Tuning a nanobody against TrbI

The target was TrbI, a type-F conjugative transfer system protein from Enterobacteriaceae.

Target sequence: MATFILVSQLVMTMAGWGYLKVTTPEIVVFDMKGTIDLFKEQSARQSLDEEKAQRLTRRFNTALTDSLGDWQSSHNAILLVKPAVISEQTDITQEIRADIARRMQEGQ

Starting nanobody, numbered sequentially along the chain: QVQLVESGGGLAKPGGSLRLSCVATGTELKILDAGWYRQAPGKDRELVAEILGKGVTNYADSVKGRFTISRDDAKNAVYLQMSDLKSEDTAVYYCNIDAIYESGGGFRLADYWGQGTRVTVSS

A model of the two together, with the target as the first chain:
């Protein structure tokens, strides 16, 4: 009787841990403002005409949105922007910024 | 330091052909968009042709069907094939390249212009 109770408690504890581990998404942080400001600063230095600036801005926004979305899908992650996070978390800013450059060059 | 080298300009007769080349010198440039602009004496600079992203092309109405823009990413080059040249095509032609590249944990956007190559169409 005591053995059955101990074994069932162990099984329920392990099932609970397995459930939490599979269903708990990874939390990562991204510097959204810093990334947008980086693009804006670089665009302002180029003296682009209005049509070119709008086209590059739209392409940047698409690349940013797609890069973040693909990160979340691939990693089962919740993405937070830096101003919303006080504690240390995994920071994906450099990886996303590199991916933005690649996506902008590919056009998709 | 990136520099655009334009070539292929010069004198042509009406109905003739010229091929302009624009080669970006420097390392690891990745072209986003490219274009050719021209400025005739006493006129504003105007877009002649552009190639956006992977191959969407736009042309000024005055050159449609006569000029063709293309790019070769392996050589970092942009070309303008000009056919059926007219005296109205006489201008200084400028190459423009927009690029973005990975830099120090981020990206760098840059807009480059050539020094210009003269095209003269006269009999």
């Amino acid at each position: 009787m005591a053995t059955f109770i101990l074994v069932s408690q162990l099984v329920m504890t392990m099932a609970g841990w397995g459930y939490l581990k599979v269903t708990t998404p990874e939390i990562v942080v991204f510097d959204m403002k810093g990334t947008i400001d980086l693009f804006k600063e670089q665009s302002a230095r180029q003296s682009l005409d209005e049509e070119k600036a709008q086209r590059l801005t739209r392409r940047f926004n698409t690349a940013l949105t797609d890069s973040l979305g693909d990160w979340q899908s691939s990693h089962n992650a919740i993405l937070l922007v830096k101003p919303a996070v006080i504690s240390e978390q995994t920071d994906i800013t450099q990886e996303i910024r590199a991916d933005i450059a690649r996506r902008m060059q590919e056009g998709q | 330091q990136v520099q655009l080298v334009e070539s292929g300009g010069g004198l042509a007769k009406p109905g003739g052909s010229l091929r302009l080349s624009c080669v970006a010198t420097g390392t690891e440039l990745k072209i986003l968009d490219a274009g050719w602009y021209r400025q005739a004496p006493g006129k504003d600079r105007e877009l002649v042709a552009e190639i956006l992203g992977k191959g969407v092309t736009n042309y000024a109405d005055s050159v449609k069907g006569r000029f063709t823009i293309s790019r070769d990413d392996a050589k970092n080059a942009v070309y303008l094939q000009m056919s059926d040249l007219k005296s109205e095509d006489t201008a200084v032609y400028y190459c423009n390249i927009d690029a973005i590249y990975e830099s120090g944990g981020g990206f760098r956007l840059a807009d480059y212009w050539g020094q210009g190559t003269r095209v003269t169409v006269s009999s």

All structures and binding changes described here were computed predictions, not measurements.

The first mutant was E50→Q + L52→I, in the nanobody's CDR2. E50 had grazed the target's R55, while L52 rested against it. The predicted interaction with the target was essentially unaffected, and the starting design remained the running best. Q50 and I52 met R55 much as before, suggesting that this contact tolerated modest changes in charge and shape.

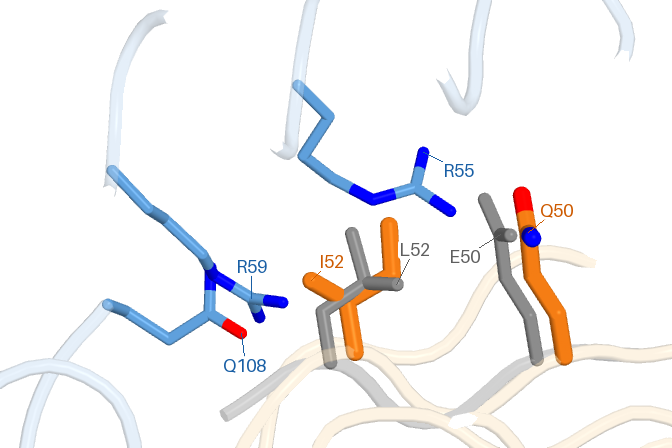
E50→Q + L52→I near target R55, R59 and Q108, with old side chains gray, new ones orange and target residues blue. Here and below, any dashes link polar atoms that lie close in one sampled model; the description keeps to bonds found in a majority of the models.

L52→F + D111→N enlarged the leucine beside target R55 and neutralized a CDR3 aspartate, which had touched target Q46 and L48 and formed a salt bridge with K52. Following these substitutions, modelled binding was about the same, and neither was kept. F52 still lay against R55, N111 retained a backbone hydrogen bond to Q46, and the binder's I100 gained one to target Q105. The lost salt bridge seemed dispensable, or else was compensated.

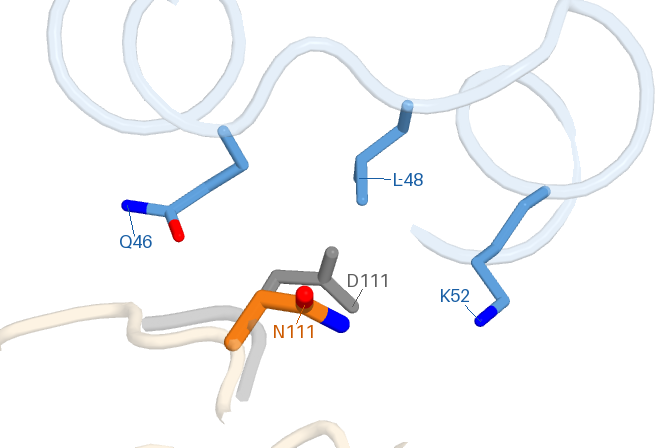
D111→N beside target Q46, L48 and K52.

G106→R + L109→P changed CDR3. G106 had skimmed target R97, while L109 contacted target Q42, S43 and L56, with backbone hydrogen bonds to Q42 and Q46. The mutant's predicted grip was no tighter or looser to speak of, and it was set aside. Proline, which has no backbone NH, lost the bond to Q42 but preserved the packing, which perhaps mattered more. R106 only brushed target L38.

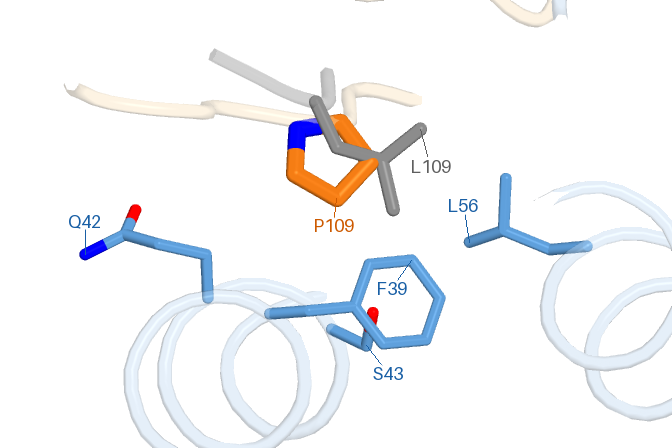
L109→P among target F39, Q42, S43 and L56.

I100→E + G105→N also lay in CDR3, where the isoleucine had leaned on target A101 and M104 and the glycine lightly touched Q94 and R97. The computed interaction suffered, and the pair was dropped. The mutant could not be placed reliably on the target. A charge facing that nonpolar patch was a plausible cause, though losing the flexible glycine may have contributed.

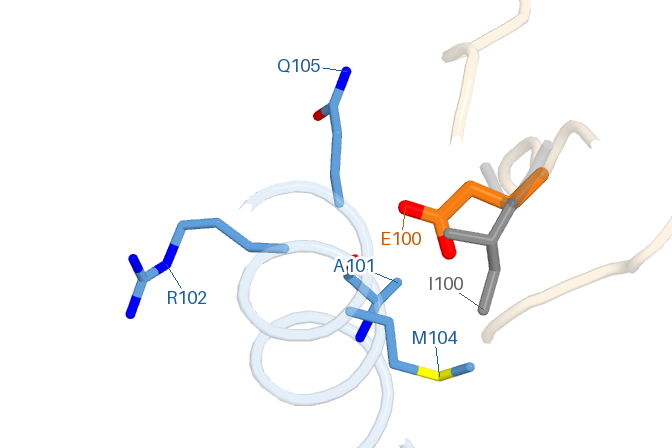
I100→E near target A101, M104 and Q105.

Y101→M replaced a CDR3 tyrosine that scarcely reached the target's A101. After the substitution, predicted binding was practically unaltered, so the tyrosine stayed. Methionine found no consistent partner, as might be expected of a position contributing little to the interface.

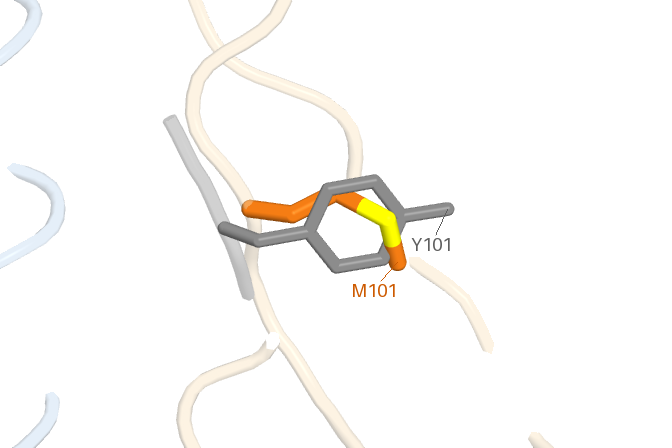
Y101→M, with no target residue close enough to draw.

D98→N + I100→V altered a CDR3 aspartate salt-bridged to target K52 and the isoleucine against target A101 and M104. The modelled grip was tighter than before, and this mutant became the running best. N98 only grazed target L48 and K52. V100 kept the nonpolar contacts and added packing and a backbone hydrogen bond with target Q105, while the binder's F107 reached A101. The smaller valine may have let the loop settle closer to the helix, but neither substitution was tested alone.

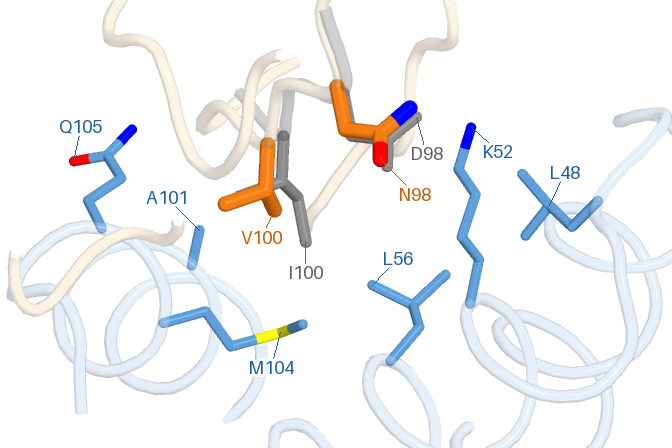
D98→N + I100→V with target L48, K52, A101, M104 and Q105.

L32→F + D33→N moved to CDR1. In the running best, L32 lay against target R59, and D33 formed salt bridges with R55 and R59. The predicted interaction suffered badly, and the mutant was discarded. No dependable bound structure emerged. Asparagine has nearly aspartate's shape without its charge, so lost attraction to the arginines was a likely cause, possibly compounded by phenylalanine's bulk.

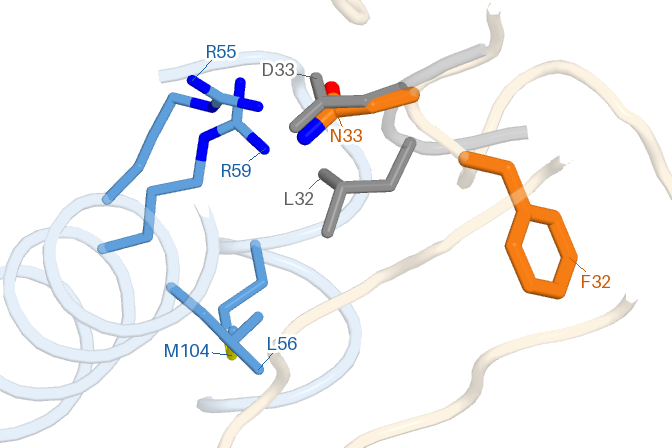
L32→F + D33→N laid onto the earlier pose, near target R55, R59 and M104.

L109→S replaced the CDR3 leucine that now nestled against target F39, Q42 and L56. Following this substitution, computed binding was reduced, and leucine was retained. Serine kept the backbone hydrogen bonds to target Q42 and Q46 and added a hydrogen bond to Q46, but the packing disappeared. Together with the tolerated proline, this suggested that the site valued nonpolar surface above extra hydrogen bonding.

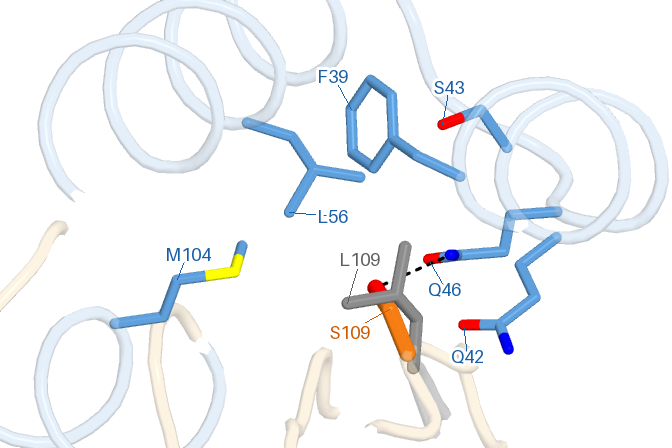
L109→S among target F39, Q42, Q46 and L56.

L32→D + A110→L changed the CDR1 leucine against target R59 and a CDR3 alanine just within reach of target Q46. The predicted grip was looser, so neither was adopted. D32 formed a salt bridge with R59, but its neighbor D33 lost its own, and the binder's V100 and L109 lost some packing. L110 remained peripheral. The new acid apparently competed for an arginine that already had a partner.

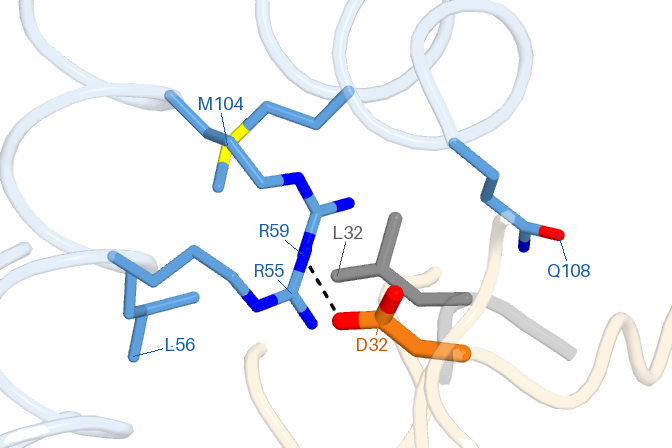
L32→D near target R55, R59 and M104.

K54→S + Y101→N replaced a CDR2 lysine resting on target Q108 and the CDR3 tyrosine skimming target A101 and Q105. The modelled interaction was largely unaffected, and the running best stood. S54 hydrogen-bonded to Q108 and N101 stayed marginal. Elsewhere in the binder, N98 and L109 gained contacts while V100 lost some, so the changes may have cancelled.

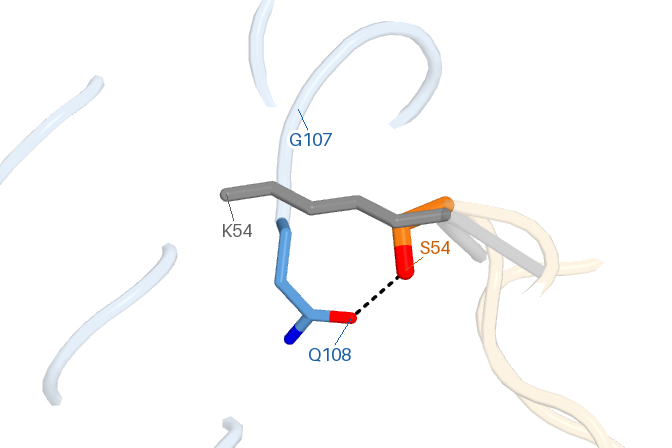
K54→S beside target G107 and Q108.

D33→Y + N96→L exchanged the CDR1 aspartate paired with target R55 and R59, along with a CDR3 asparagine hydrogen-bonded to target K52. With these substitutions, predicted binding was sharply reduced, and both were rejected. The binder's placement became uncertain. Tyrosine cannot supply aspartate's charge and leucine's side chain cannot hydrogen-bond, so either loss could have been responsible.

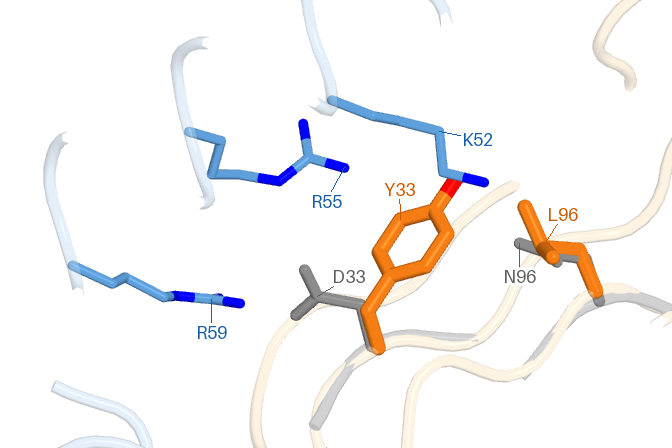
D33→Y + N96→L laid onto the earlier pose, near target K52, R55 and R59.

G106→Y put a large ring on the CDR3 glycine that brushed target R97 and A98. The mutant's computed grip was about as tight as before, and it was not carried forward. Y106 lay against target L38 and hydrogen-bonded to Q42, but the binder's V100 lost its contact with target M104 and its backbone bond to Q105. Gains in one part of the loop seemed to be paid for in another.

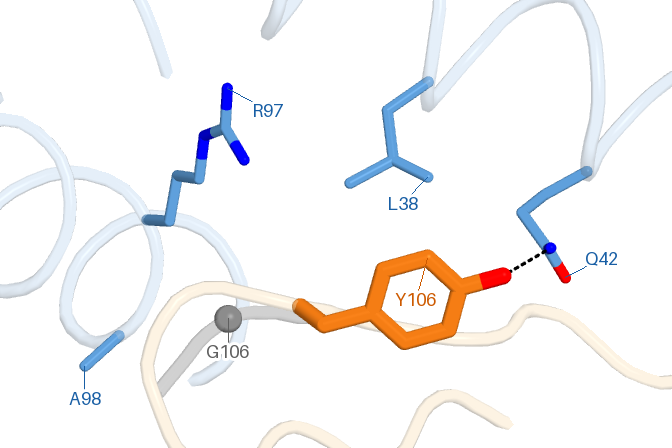
G106→Y with target L38, Q42, R97 and A98.

N98→K + V100→I revisited the CDR3 asparagine near target L48 and K52 and the valine against target A101, M104 and Q105. The predicted interaction suffered, so N98 and V100 stayed. K98 touched L48, the restored isoleucine held only A101, and the binder's N96 lost its hydrogen bond to K52. A positive charge near that lysine, a poorer fit for isoleucine, or both could explain the decline.

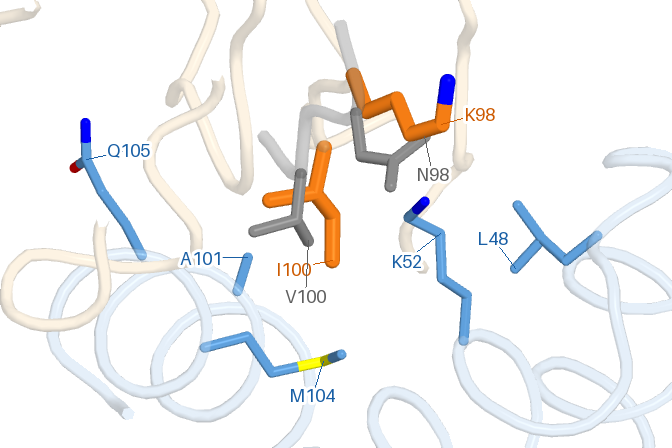
N98→K + V100→I with target L48, K52, A101, M104 and Q105.

G53→L + N98→R enlarged a CDR2 glycine at the edge of target R59 and the same CDR3 asparagine near target L48 and K52. Afterward, modelled binding was greatly reduced, and the pair was abandoned. With no trustworthy pose, contacts could not explain the result. Leucine may have crowded a tight turn, and arginine, like lysine, may have been repelled by K52.

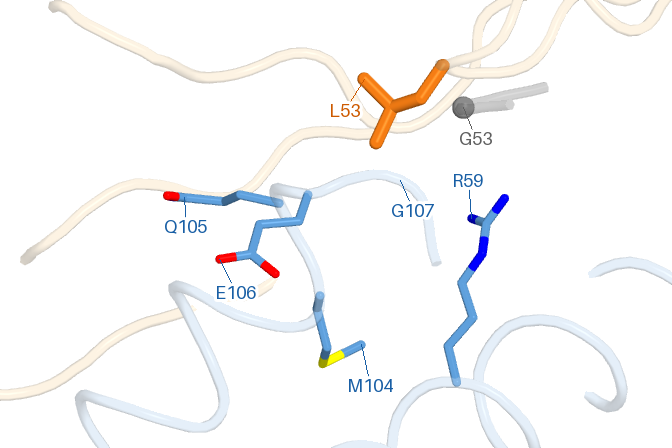
G53→L laid onto the earlier pose, near target R59, M104 and Q105.

F107→I + D111→Q changed two CDR3 residues. The phenylalanine had sat among the target's T35, L38, F39, Q42, F60, R97, I100 and A101, whereas D111 by now only grazed target Q46, S47, L48 and K52. The predicted grip was far looser, and the running best was unchanged. I107 reached only the target's R97 and I100, and Q111 made a backbone hydrogen bond to Q46. Since an amide at 111 had been tolerated earlier, the likelier cause was removing the ring from its pocket between helices.

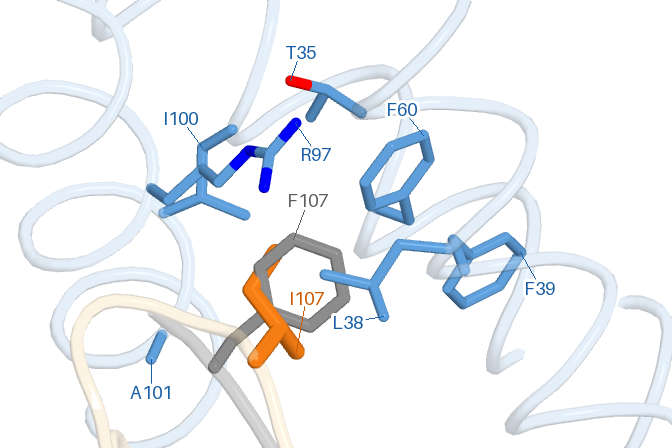
F107→I among target L38, F39, F60, R97 and I100.

D33→G + D111→R removed the CDR1 acid bridging target R55 and R59 and reversed the CDR3 charge near target K52. The computed interaction suffered severely, and neither was kept. No reliable arrangement of the complex was found. Every mutant lacking D33 had now fared much worse, which implicated its salt bridges, although each carried a second substitution and R111 may itself have repelled K52.

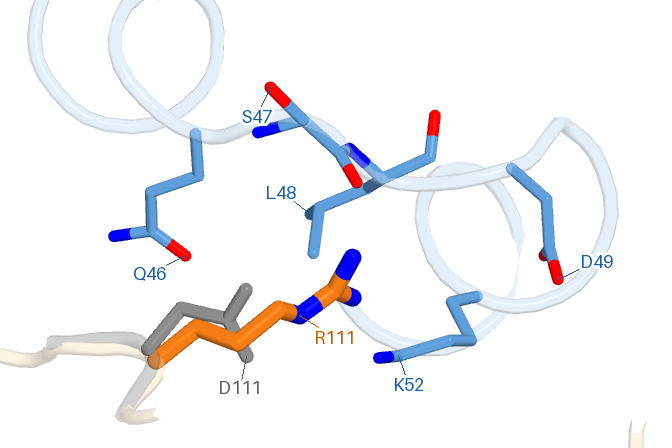
D111→R laid onto the earlier pose, near target Q46, L48 and K52.

L52→Q + G106→S replaced the CDR2 leucine on target R55 and the CDR3 glycine skimming target R97 and A98. Following these substitutions, predicted binding was enhanced, and both entered the running best. Q52 still lay along R55, and S106 now pressed against R97. Glutamine may have offered the arginine a more polar neighbor, and serine may have fitted where larger residues pointed toward target L38 instead, but their contributions could not be separated.

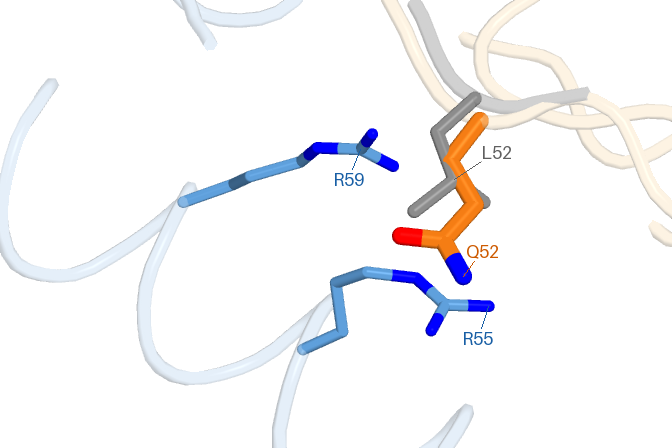
L52→Q beside target R55 and R59.

K30→G removed a CDR1 side chain that had rested on target Q105. The mutant's modelled grip was tighter, making it the running best. G30 hardly reached Q105, and the binder's N98 switched its hydrogen bond from target K52 to Q46. These contacts did not clearly explain the gain, though shedding a positive charge near an arginine-rich surface may have helped.

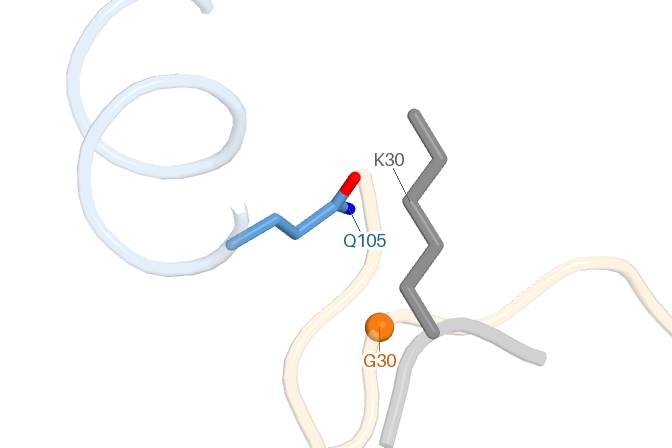
K30→G beside target Q105.

That mutant was the best overall, carrying K30→G + L52→Q + D98→N + I100→V + G106→S. It was predicted to bind far better than the starting nanobody, with a confidently modelled interface.

Final sequence: QVQLVESGGGLAKPGGSLRLSCVATGTELGILDAGWYRQAPGKDRELVAEIQGKGVTNYADSVKGRFTISRDDAKNAVYLQMSDLKSEDTAVYYCNINAVYESGGSFRLADYWGQGTRVTVSS

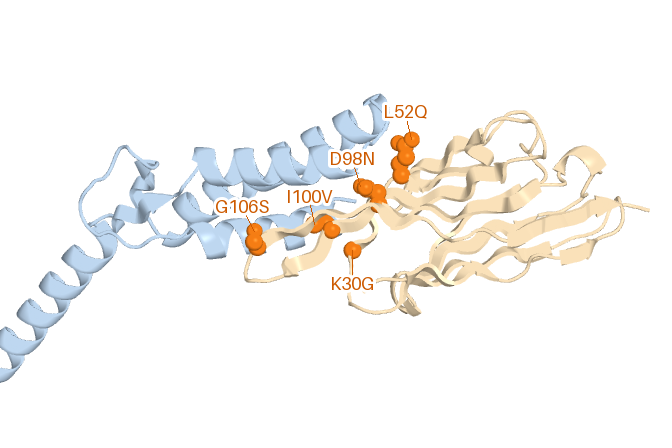
The final complex, with the target pale blue, the binder pale orange and side chains that differ from the start as orange spheres.

The predictions favored a binder with nonpolar anchors in CDR3 and an acid in CDR1. An aromatic ring at 107 filled the pocket lined by the target's L38, F39, F60 and I100. Position 109 called for a nonpolar side chain against target F39 and L56, and a compact valine at 100 suited target A101, M104 and Q105. Aspartate at 33 paired with target R55 and R59. Of these positions, only 109 was tested by a lone substitution, so the other preferences were inferred from paired changes and contacts.

Around that core, the predictions favored small or polar residues: glycine at 30, serine at 106, and amides at 52, 96 and 98, which in the final model hydrogen-bonded to target R55, K52 and Q46 respectively. The binder's E50 also formed a salt bridge with R55. Positions 52, 101 and 106 accepted varied side chains. The predictions argued against removing D33, shrinking F107, making 109 small and polar, putting an acid at 32 or 100, or bringing a positive charge toward the target's K52 from 98 or 111.